Scientist: The target is a CGCGG family rSAM-modified RiPP protein from Bacilli: MGNWSANLETEEYAADRNLILNDSVEAILETNPGNFVNLAVSEAHGNPDAYLVPFLEERFGTSIRIQFIDQCGCGGYVYRVFRQSAAM

The starting binder is an antibody Fv: VH: QVQLVQSGAEVKKPGASVKVSCKASGYTFDLPQANWVRQAPGQGLEWMGEIYPNTGTAYYDEKFQGRVTMTRDTSISTAYMELSRLRSDDTAVYYCARYSLRGSTTLEYWGQGTTVTVSS VL: DIQMTQSPSFLSASVGDRVTITCRASQSIYKYLAWYQQKPEKAPKRLIYKASTLDSGVPSRFSGSGSGTEFTLTISSLQPEDFATYYCQQYYPFEWTFGQGTKLEIK

Predicted complex (target, then binder):
């Protein structure tokens, strides 16, 4: 995938935080190095800064960069995750 | 192509420790984690734990907590698993395994296995 | 912990037979299940991931299906080289649990 967005706000994600965690990893792995994915994350589990960002940093480290974009009017959170191209 | 090459067979006495290495080639060490899985003779596969190479953070299955240590040396693309206070029922083949380069969190790449025999 | 239960534990079949191996999870793992083949003294080889996606180079006689808690691996026409032990494995976050295995013998 080039640049794209993953919707992690549906009812299934609101019911299961672990699904947000798993599908965030899968979305990043589907993203081409040098591109980004926007993660639109359900508010149902609180601010993703507290759980999602640390989780992704622990898994990907410096191979990604995470930028908080916005909290939409519906209450969801949008994070842009850049997948770095320098896999050597 | 990606290869995982493990250290050679070990024979140990009860109470000793063993450290198994797993060297990766054919890709960079920027994948998010490595796993260790063991298989006792005639038995199934048993997940032991994982390590995140970029951070060195490790998580262990409860069965092994307190006896296992997973480490890495990113400069030589090598992961390590050390199991202490060995018992005879730790006799097994120990595998390292890693995520796909793209597309999934499944264990696509496997080392050849390292036989550890624990006998008195 | 998510428990994975395979059935049958042992299966004997003839070349050309259709065989089905099942795997049941103790809770939903959505589609995050893989199937592995292991031959004696070899590392496991991944056949299928995401429940139904065939790995590159895996013969089309292998197929997978299921979601949630029940999954199947099917070999549509058994070949002599399919003699092996088969494992399911869940990879839903933070837990990598294997089924106990199904040993497939060819008559």
């Amino acid at each position: 995938m080039g640049n794209w967005s993953a919707n992690l706000e549906t009812e299934e994600y609101a019911a299961d935080r672990n699904l947000i965690l798993n599908d965030s990893v899968e979305a990043i792995l589907e993203t081409n190095p040098g591109n980004f994915v926007n993660l639109a994350v359900s508010e149902a589990h609180g601010n993703p800064d507290a759980y999602l960002v640390p989780f992704l940093e622990e898994r990907f480290g410096t191979s990604i960069r995470i930028q908080f974009i916005d909290q939409c009017g519906c209450g969801g959170y949008v994070y842009r995750v850049f997948r770095q191209s320098a896999a050597m | 192509q990606v290869q995982l090459v493990q250290s050679g067979a070990e024979v140990k006495k009860p109470g000793a420790s063993v450290k198994v290495s797993c060297k990766a080639s054919g890709y960079t060490f920027d994948l998010p984690q490595a796993n260790w899985v063991r298989q006792a003779p005639g038995q199934g596969l048993e997940w032991m734990g994982e390590i995140y190479p970029n951070t060195g953070t490790a998580y262990y299955d409860e069965k092994f907590q307190g006896r296992v240590t997973m480490t890495r040396d990113t400069s030589i693309s090598t992961a390590y698993m050390e199991l202490s206070r060995l018992r005879s029922d730790d006799t097994a083949v120990y595998y390292c395994a890693r995520y796909s380069l793209r597309g999934s969190t499944t264990l696509e790449y496997w080392g050849q296995g390292t036989t550890v025999t624990v006998s008195s | 912990d998510i428990q994975m239960t395979q059935s049958p534990s042992f299966l004997s079949a003839s070349v050309g037979d259709r065989v089905t191996i099942t795997c049941r999870a103790s809770q939903s793992i959505y589609k995050y299940l893989a199937w592995y083949q292991q031959k004696p003294e070899k590392a496991p080889k991944r056949l299928i991931y995401k429940a139904s996606t065939l790995d590159s180079g895996v013969p089309s006689r292998f197929s997978g299906s299921g979601s949630g808690t029940e999954f199947t691996l099917t070999i549509s026409s058994l070949q002599p080289e399919d003699f092996a032990t088969y494992y399911c494995q869940q990879y839903y976050p933070f837990e990598w649990t294997f089924g106990q295995g199904t040993k497939l013998e060819i008559k």

Where do they meet?

Colleague: Every structure and outcome here is predicted, and none is measured. Numbering runs sequentially along each chain. The light-chain loops cover target Asp16 and a helix bearing Asn18, Leu19, Asn22, Asp23 and Glu26. Heavy-chain CDR-H2 meets the target's helical Glu58 and Arg59, while CDR-H3 reaches target Glu26, Asn32 and the strand residue Arg83. Each mutant is compared with the parent, the best design so far.

Scientist: Light-chain Tyr30, in CDR-L1, hydrogen-bonds to target Asp16 and rests against Leu19. Does Y30I leave binding unchanged?

Colleague: No, predicted binding goes down, so the parent stays. The mutant cannot be placed reliably. Isoleucine lacks the hydroxyl and reach of tyrosine, which may explain the loss.

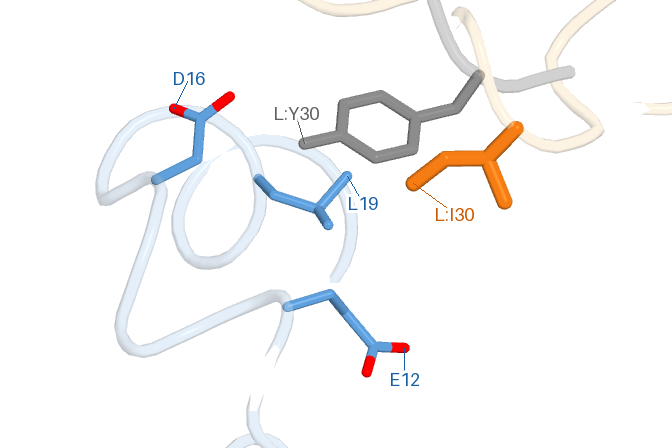
Light-chain Y30I is shown with the old side chain gray, the new one orange, and target Glu12, Asp16 and Leu19 blue. The close-ups each come from a single predicted structure, whose polar contacts are dashed; a bond that most other predictions lack is treated as absent in the text.

Scientist: Heavy-chain Asn54, in CDR-H2, grazes target Phe60 and Ser63. Does N54R make the binder stickier?

Colleague: No, it is modelled as about equally sticky and is not kept. Arginine lies against target Phe60, Gly61 and Ser63 and hydrogen-bonds to Thr62. Heavy-chain Tyr59 loses its packing with target Glu58, so gains and losses may cancel.

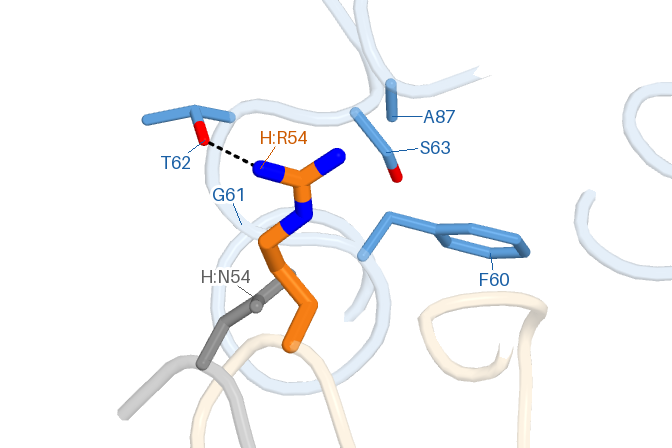
Heavy-chain N54R is shown with target Phe60, Gly61, Thr62 and Ser63.

Scientist: In the same loop, heavy-chain Thr57 leans on target Glu58. Does T57I improve recognition?

Colleague: No, predicted recognition is essentially unaffected, and the parent stands. Isoleucine leans on the same glutamate, which seems to offer little reward for extra hydrocarbon.

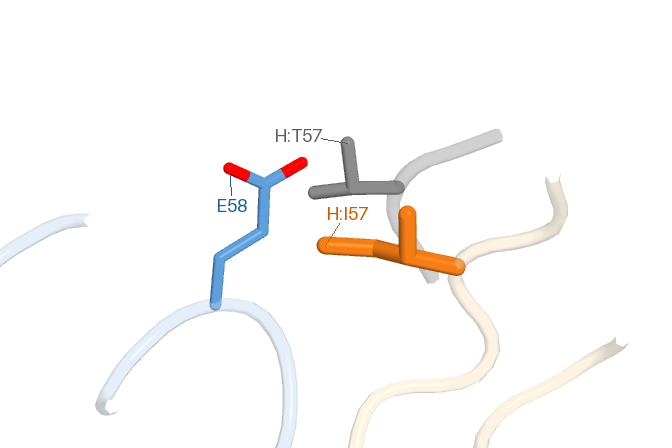
Heavy-chain T57I is shown beside target Glu58.

Scientist: Light-chain Tyr92, in CDR-L3, hydrogen-bonds to target Asp16 and covers Leu19. Is binding enhanced by Y92D?

Colleague: No, computed binding is greatly diminished, and the swap is dropped. No dependable pose emerges. Aspartate removes the ring and would put a negative charge near target Asp16, both plausible penalties.

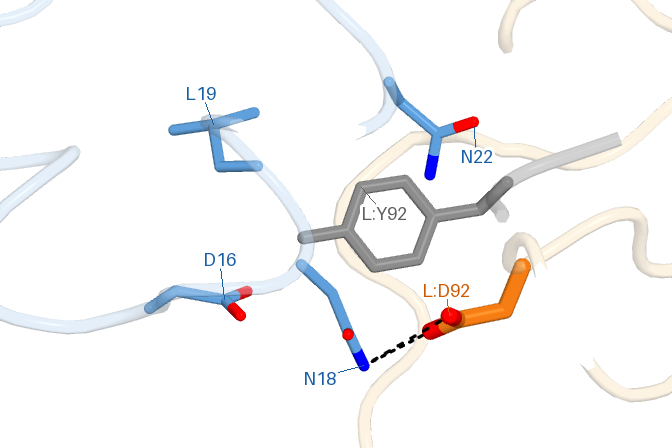
Light-chain Y92D is shown with target Asp16, Asn18, Leu19 and Asn22.

Scientist: Heavy-chain Thr105, in CDR-H3, sits against target Glu26, hydrogen-bonding through both side chain and backbone. Does T105L leave binding unchanged?

Colleague: Yes, predicted binding is about the same, so threonine stays. Leucine keeps the backbone bond and contacts target Val25 as well as Glu26. The added packing may offset the missing hydroxyl.

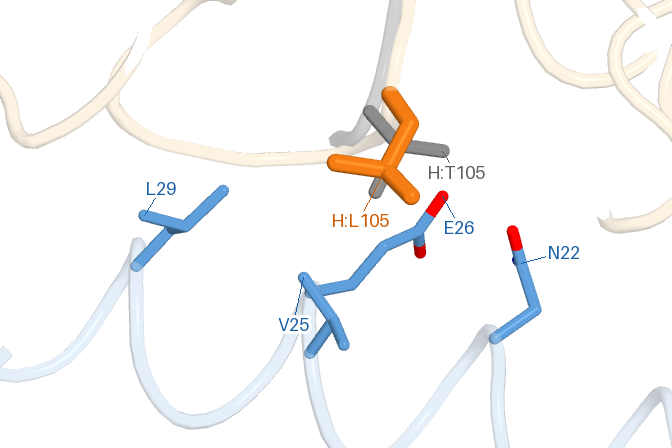
Heavy-chain T105L is shown with target Val25 and Glu26, the old binder superimposed on the new pose.

Scientist: Heavy-chain Ser104, in CDR-H3, brushes target Glu26 and Leu29, and light-chain Lys50, in CDR-L2, forms a salt bridge with that glutamate. Does heavy-chain S104I + light-chain K50N make the binder stickier?

Colleague: No, it is predicted to be far less sticky, and neither swap is kept. Its placement is uncertain. Neutral asparagine cannot form the salt bridge, and isoleucine might crowd the helix, but their effects cannot be separated.

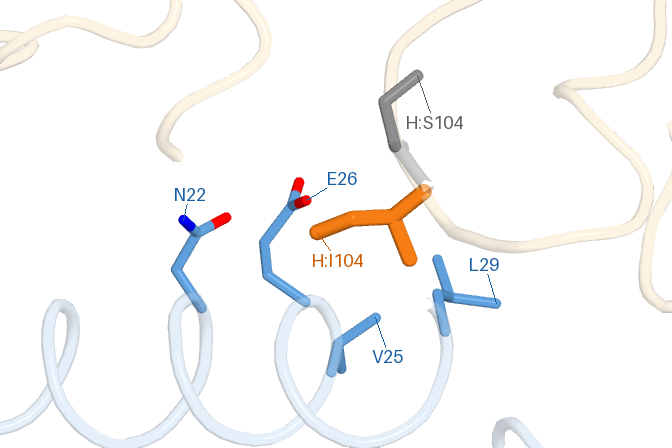
Heavy-chain S104I is shown with target Glu26 and Leu29, the mutant superimposed on the parent's pose.

Scientist: Light-chain Phe94, in CDR-L3, nestles against target Leu21 and Phe55. Does F94L confer improved recognition?

Colleague: No, modelled recognition is much the same, and the parent remains. Leucine only skims target Phe55, while heavy-chain Leu101 gains packing with target Phe60, perhaps compensating.

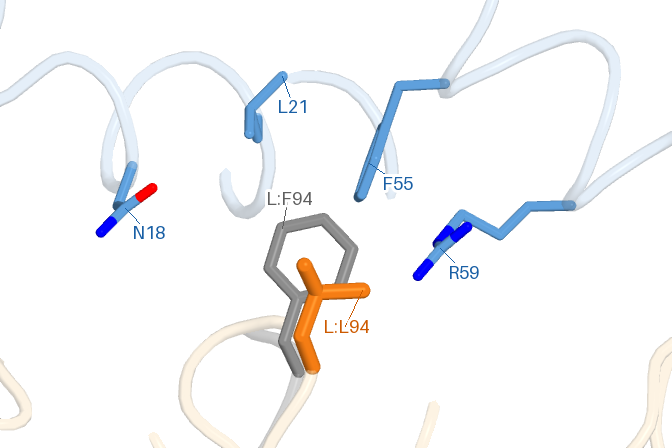
Light-chain F94L is shown with target Asn18, Leu21, Phe55 and Arg59.

Scientist: Light-chain Tyr32, in CDR-L1, lies over target Leu19 and Asn22 and hydrogen-bonds to Asp23. Is binding enhanced by Y32S?

Colleague: No, it is expected to be sharply diminished, so tyrosine stays. There is no trustworthy pose. Serine has a hydroxyl too, but is probably too short to reach target Asp23 or cover the helix.

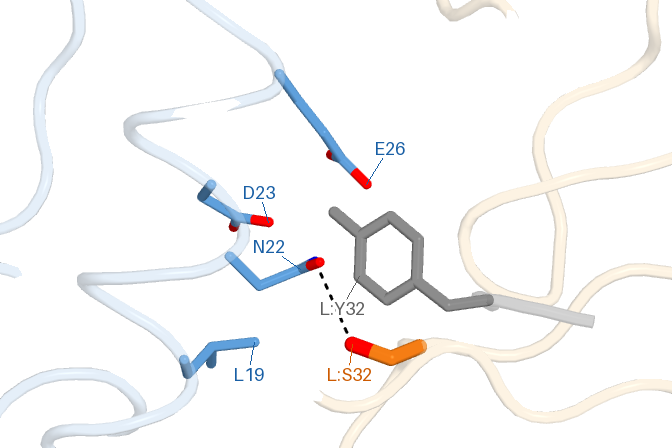
Light-chain Y32S is shown with target Leu19, Asn22, Asp23 and Glu26.

Scientist: Heavy-chain Gly103, in CDR-H3, makes glancing contact with target Glu26 and Leu29. Does G103K leave binding unchanged?

Colleague: No, predicted binding goes up, and this becomes the parent. Lysine itself only brushes target Leu29, but the pose shifts. Heavy-chain Tyr52 gains a hydrogen bond to target Arg59, heavy-chain Asn54 to the backbone of target Glu58, and light-chain Tyr32 to the backbone of target Asn22. Heavy-chain Thr57 loses its packing, and Thr105 its side-chain bond. The benefit may come from this reseating, as lysine makes no salt bridge.

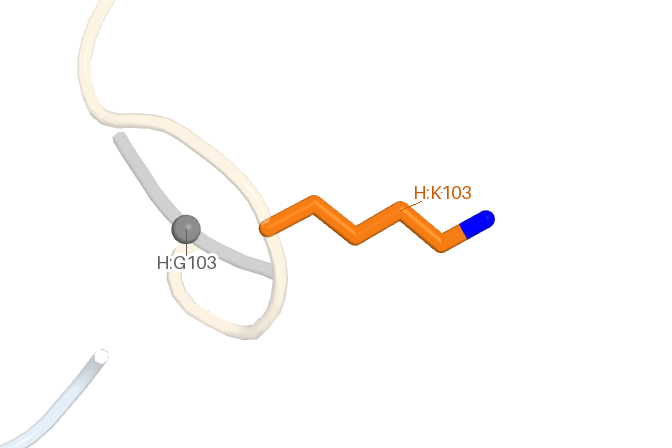
Heavy-chain G103K is shown with the old binder superimposed on the new pose and no target residue near enough to draw.

Scientist: Light-chain Tyr32 now rests on target Asn22, hydrogen-bonding to its backbone and to Asp23. Does Y32F make the binder stickier?

Colleague: No, it is modelled as much less sticky and is set aside. The complex is too uncertain to show contacts. Phenylalanine lacks only the hydroxyl, so this and the serine result suggest that the site needs a hydroxyl held at the ring's full reach.

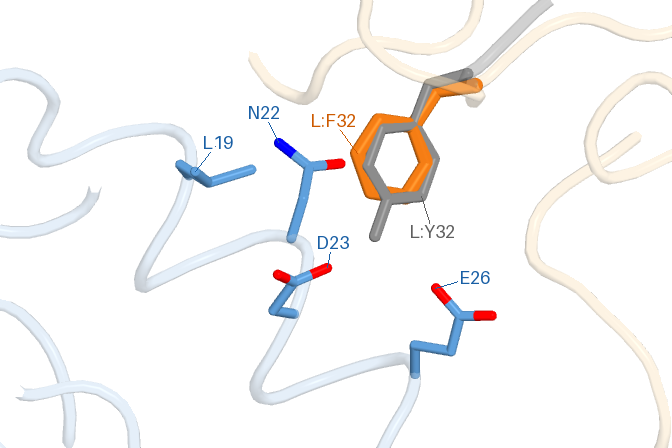
Light-chain Y32F is shown with target Leu19, Asn22, Asp23 and Glu26.

Scientist: Heavy-chain Leu101, in CDR-H3, presses against target Phe60. Does L101Y improve recognition?

Colleague: No, computed recognition worsens, and leucine stays. Tyrosine leaves target Phe60 and merely grazes Leu29 and Arg83. Light-chain Lys50 gains a salt bridge to target Glu30, but light-chain Tyr32 loses its bond to the backbone of target Asn22. The larger ring probably fits poorly where leucine sits.

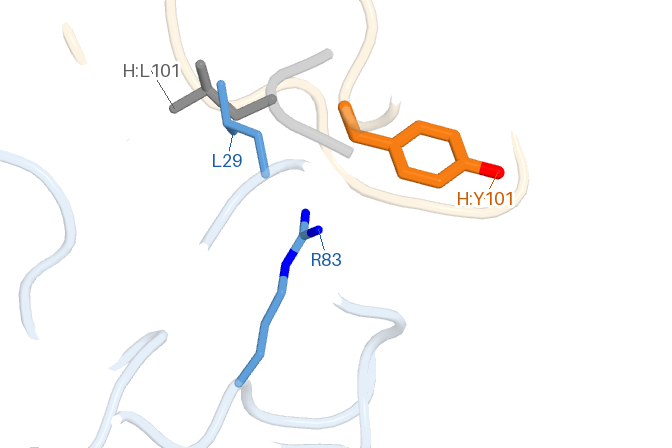
Heavy-chain L101Y is shown with target Leu29 and Arg83, the old binder superimposed on the new pose.

Scientist: Light-chain Tyr30 still hydrogen-bonds to target Asp16 and contacts Leu19. Is binding enhanced by Y30V?

Colleague: No, predicted binding is greatly diminished, and the parent stands. No reliable arrangement appears. Like isoleucine, valine is branched, nonpolar and shorter than tyrosine, suggesting that hydrophobicity alone is not enough here.

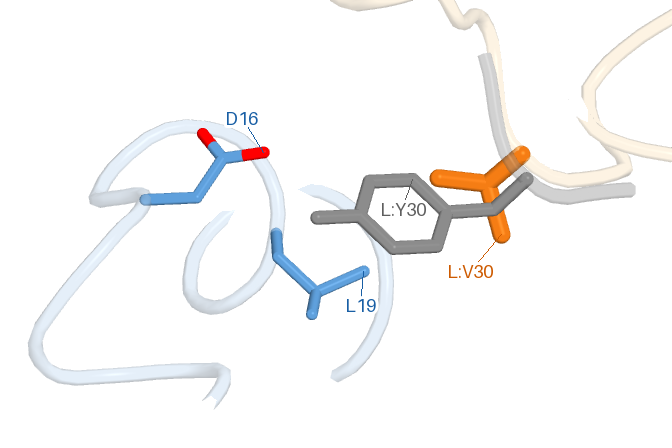
Light-chain Y30V is shown with target Asp16 and Leu19.

Scientist: Light-chain Tyr92 now spans target Asn18, Leu19 and Asn22, hydrogen-bonding to Asp16 and the Leu19 backbone. Light-chain Pro93 contacts target Asn18, Asn22 and Phe55. Does Y92D + P93L leave binding unchanged?

Colleague: No, modelled binding falls steeply, and both swaps are dropped. The pose is unresolved. Y92D alone does great harm in the earlier parent and could account for this, leaving the effect of P93L unknown.

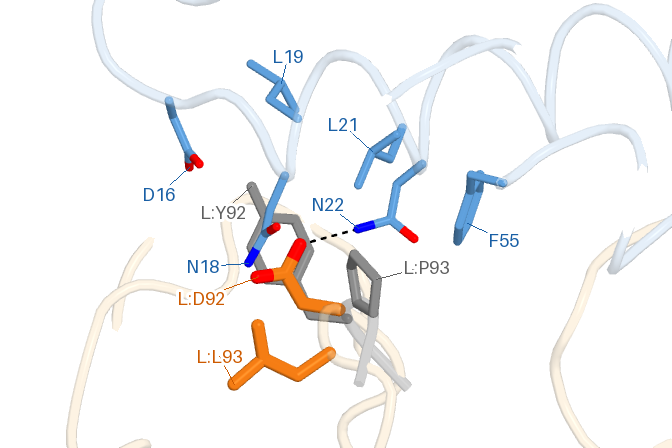
Light-chain Y92D + P93L is shown with target Asp16, Asn18, Leu19, Asn22 and Phe55.

Scientist: Heavy-chain Pro53, in CDR-H2, has no consistent contact with the target. Does P53F make the binder stickier?

Colleague: Yes, it is predicted to be far stickier and becomes the parent. Phenylalanine makes no lasting contact either, though heavy-chain Thr55 now meets target Glu58, and heavy-chain Leu101 meets target Leu29. Replacing a rigid proline may let the loop settle differently, but the contacts do not explain so large a gain.

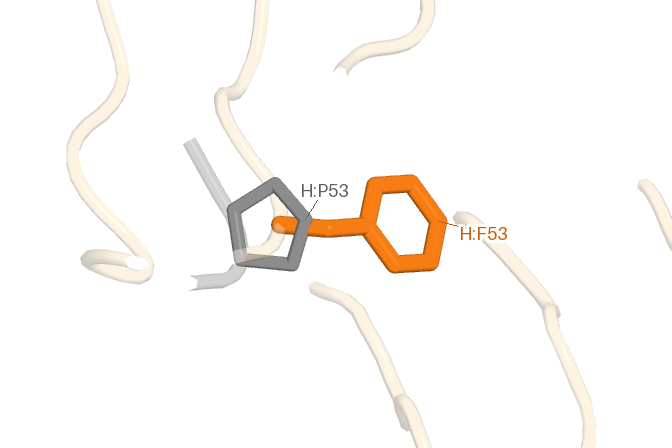
Heavy-chain P53F is shown with no target residue near enough to draw.

Scientist: Heavy-chain Thr57 now only skims target Glu58, and light-chain Pro93 rests on target Asn18. Does heavy-chain T57N + light-chain P93S confer improved recognition?

Colleague: Yes, predicted recognition improves, and both swaps carry forward. Asparagine hydrogen-bonds to target Glu58, while serine just grazes target Asn18. The backbone of light-chain Tyr92 gains hydrogen bonds to target Asn18 and Asn22, and light-chain Phe94 loses its packing with target Leu21. An amide donor suits a carboxylate, and serine may loosen CDR-L3, but neither swap can be credited alone.

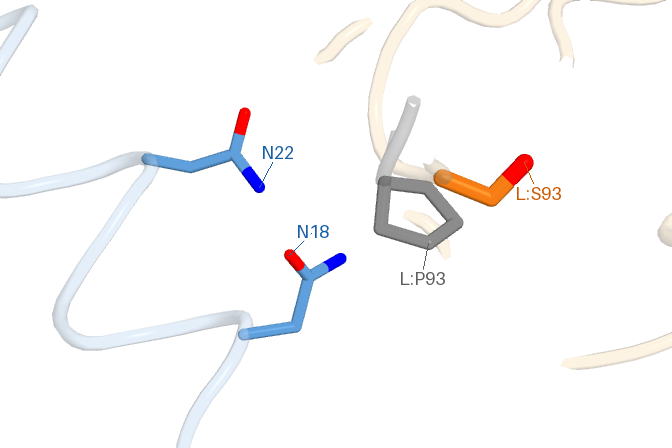
Light-chain P93S is shown with target Asn18 and Asn22.

Scientist: Along with those backbone bonds, light-chain Tyr92 still covers target Asn18, Leu19 and Asn22 and bonds to Asp16 and the Leu19 backbone. Is binding enhanced by Y92Q?

Colleague: No, computed binding is diminished, so tyrosine stays. Glutamine hydrogen-bonds to target Asp16 and Asn22 but loses the packing and the bonds to Asn18 and Leu19. Polar contacts apparently cannot replace the ring's broad surface.

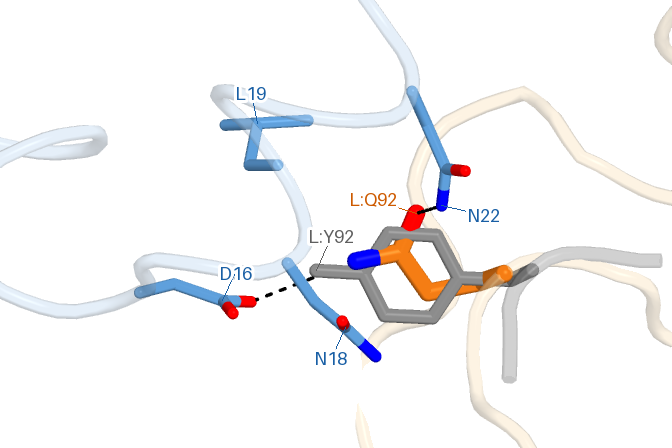
Light-chain Y92Q is shown with target Asp16, Asn18, Leu19 and Asn22.

Scientist: Which design ranks highest overall?

Colleague: The one with heavy-chain P53F + T57N + G103K and light-chain P93S. It ranks far above the start, and its interface is predicted with confidence: VH: QVQLVQSGAEVKKPGASVKVSCKASGYTFDLPQANWVRQAPGQGLEWMGEIYFNTGNAYYDEKFQGRVTMTRDTSISTAYMELSRLRSDDTAVYYCARYSLRKSTTLEYWGQGTTVTVSS VL: DIQMTQSPSFLSASVGDRVTITCRASQSIYKYLAWYQQKPEKAPKRLIYKASTLDSGVPSRFSGSGSGTEFTLTISSLQPEDFATYYCQQYYSFEWTFGQGTKLEIK

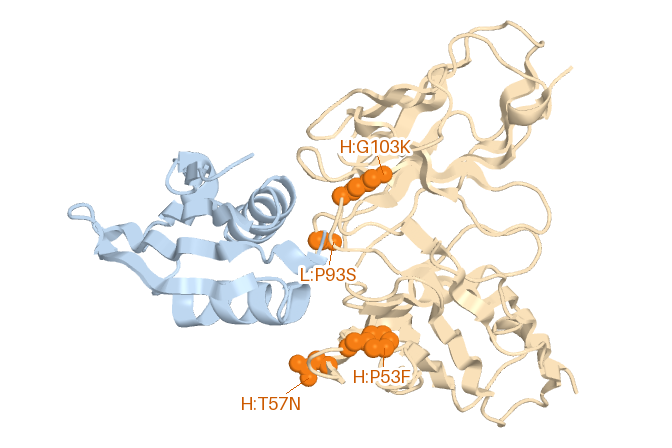
The final complex is shown with the target pale blue, the binder pale orange, and side chains that differ from the start as orange spheres.

Scientist: What does this target want from a binder?

Colleague: The predictions favor tyrosines at light-chain positions 30, 32 and 92. Their rings cover the target helix around Leu19 and Asn22, with light-chain Tyr32 hydrogen-bonding to target Asp23 and light-chain Tyr92 to target Asp16. Light-chain Lys50 offers target Glu26 a positive charge, though its contribution is never isolated.

They also favor heavy-chain Leu101 against target Phe60, and a polar CDR-H2 in which heavy-chain Tyr52, Asn54, Thr55, Asn57 and Tyr59 hydrogen-bond around target Glu58 and Arg59. Heavy-chain Phe53 and Lys103 seem to help indirectly, so positions with little target contact deserve attention. Arginine at heavy-chain 54 and extra hydrocarbon at heavy-chain 57 or 105 bring no predicted gain. The changes to avoid are shrinking those light-chain tyrosines, removing the hydroxyl of light-chain Tyr32, placing an acid beside target Asp16, and putting tyrosine at heavy-chain 101.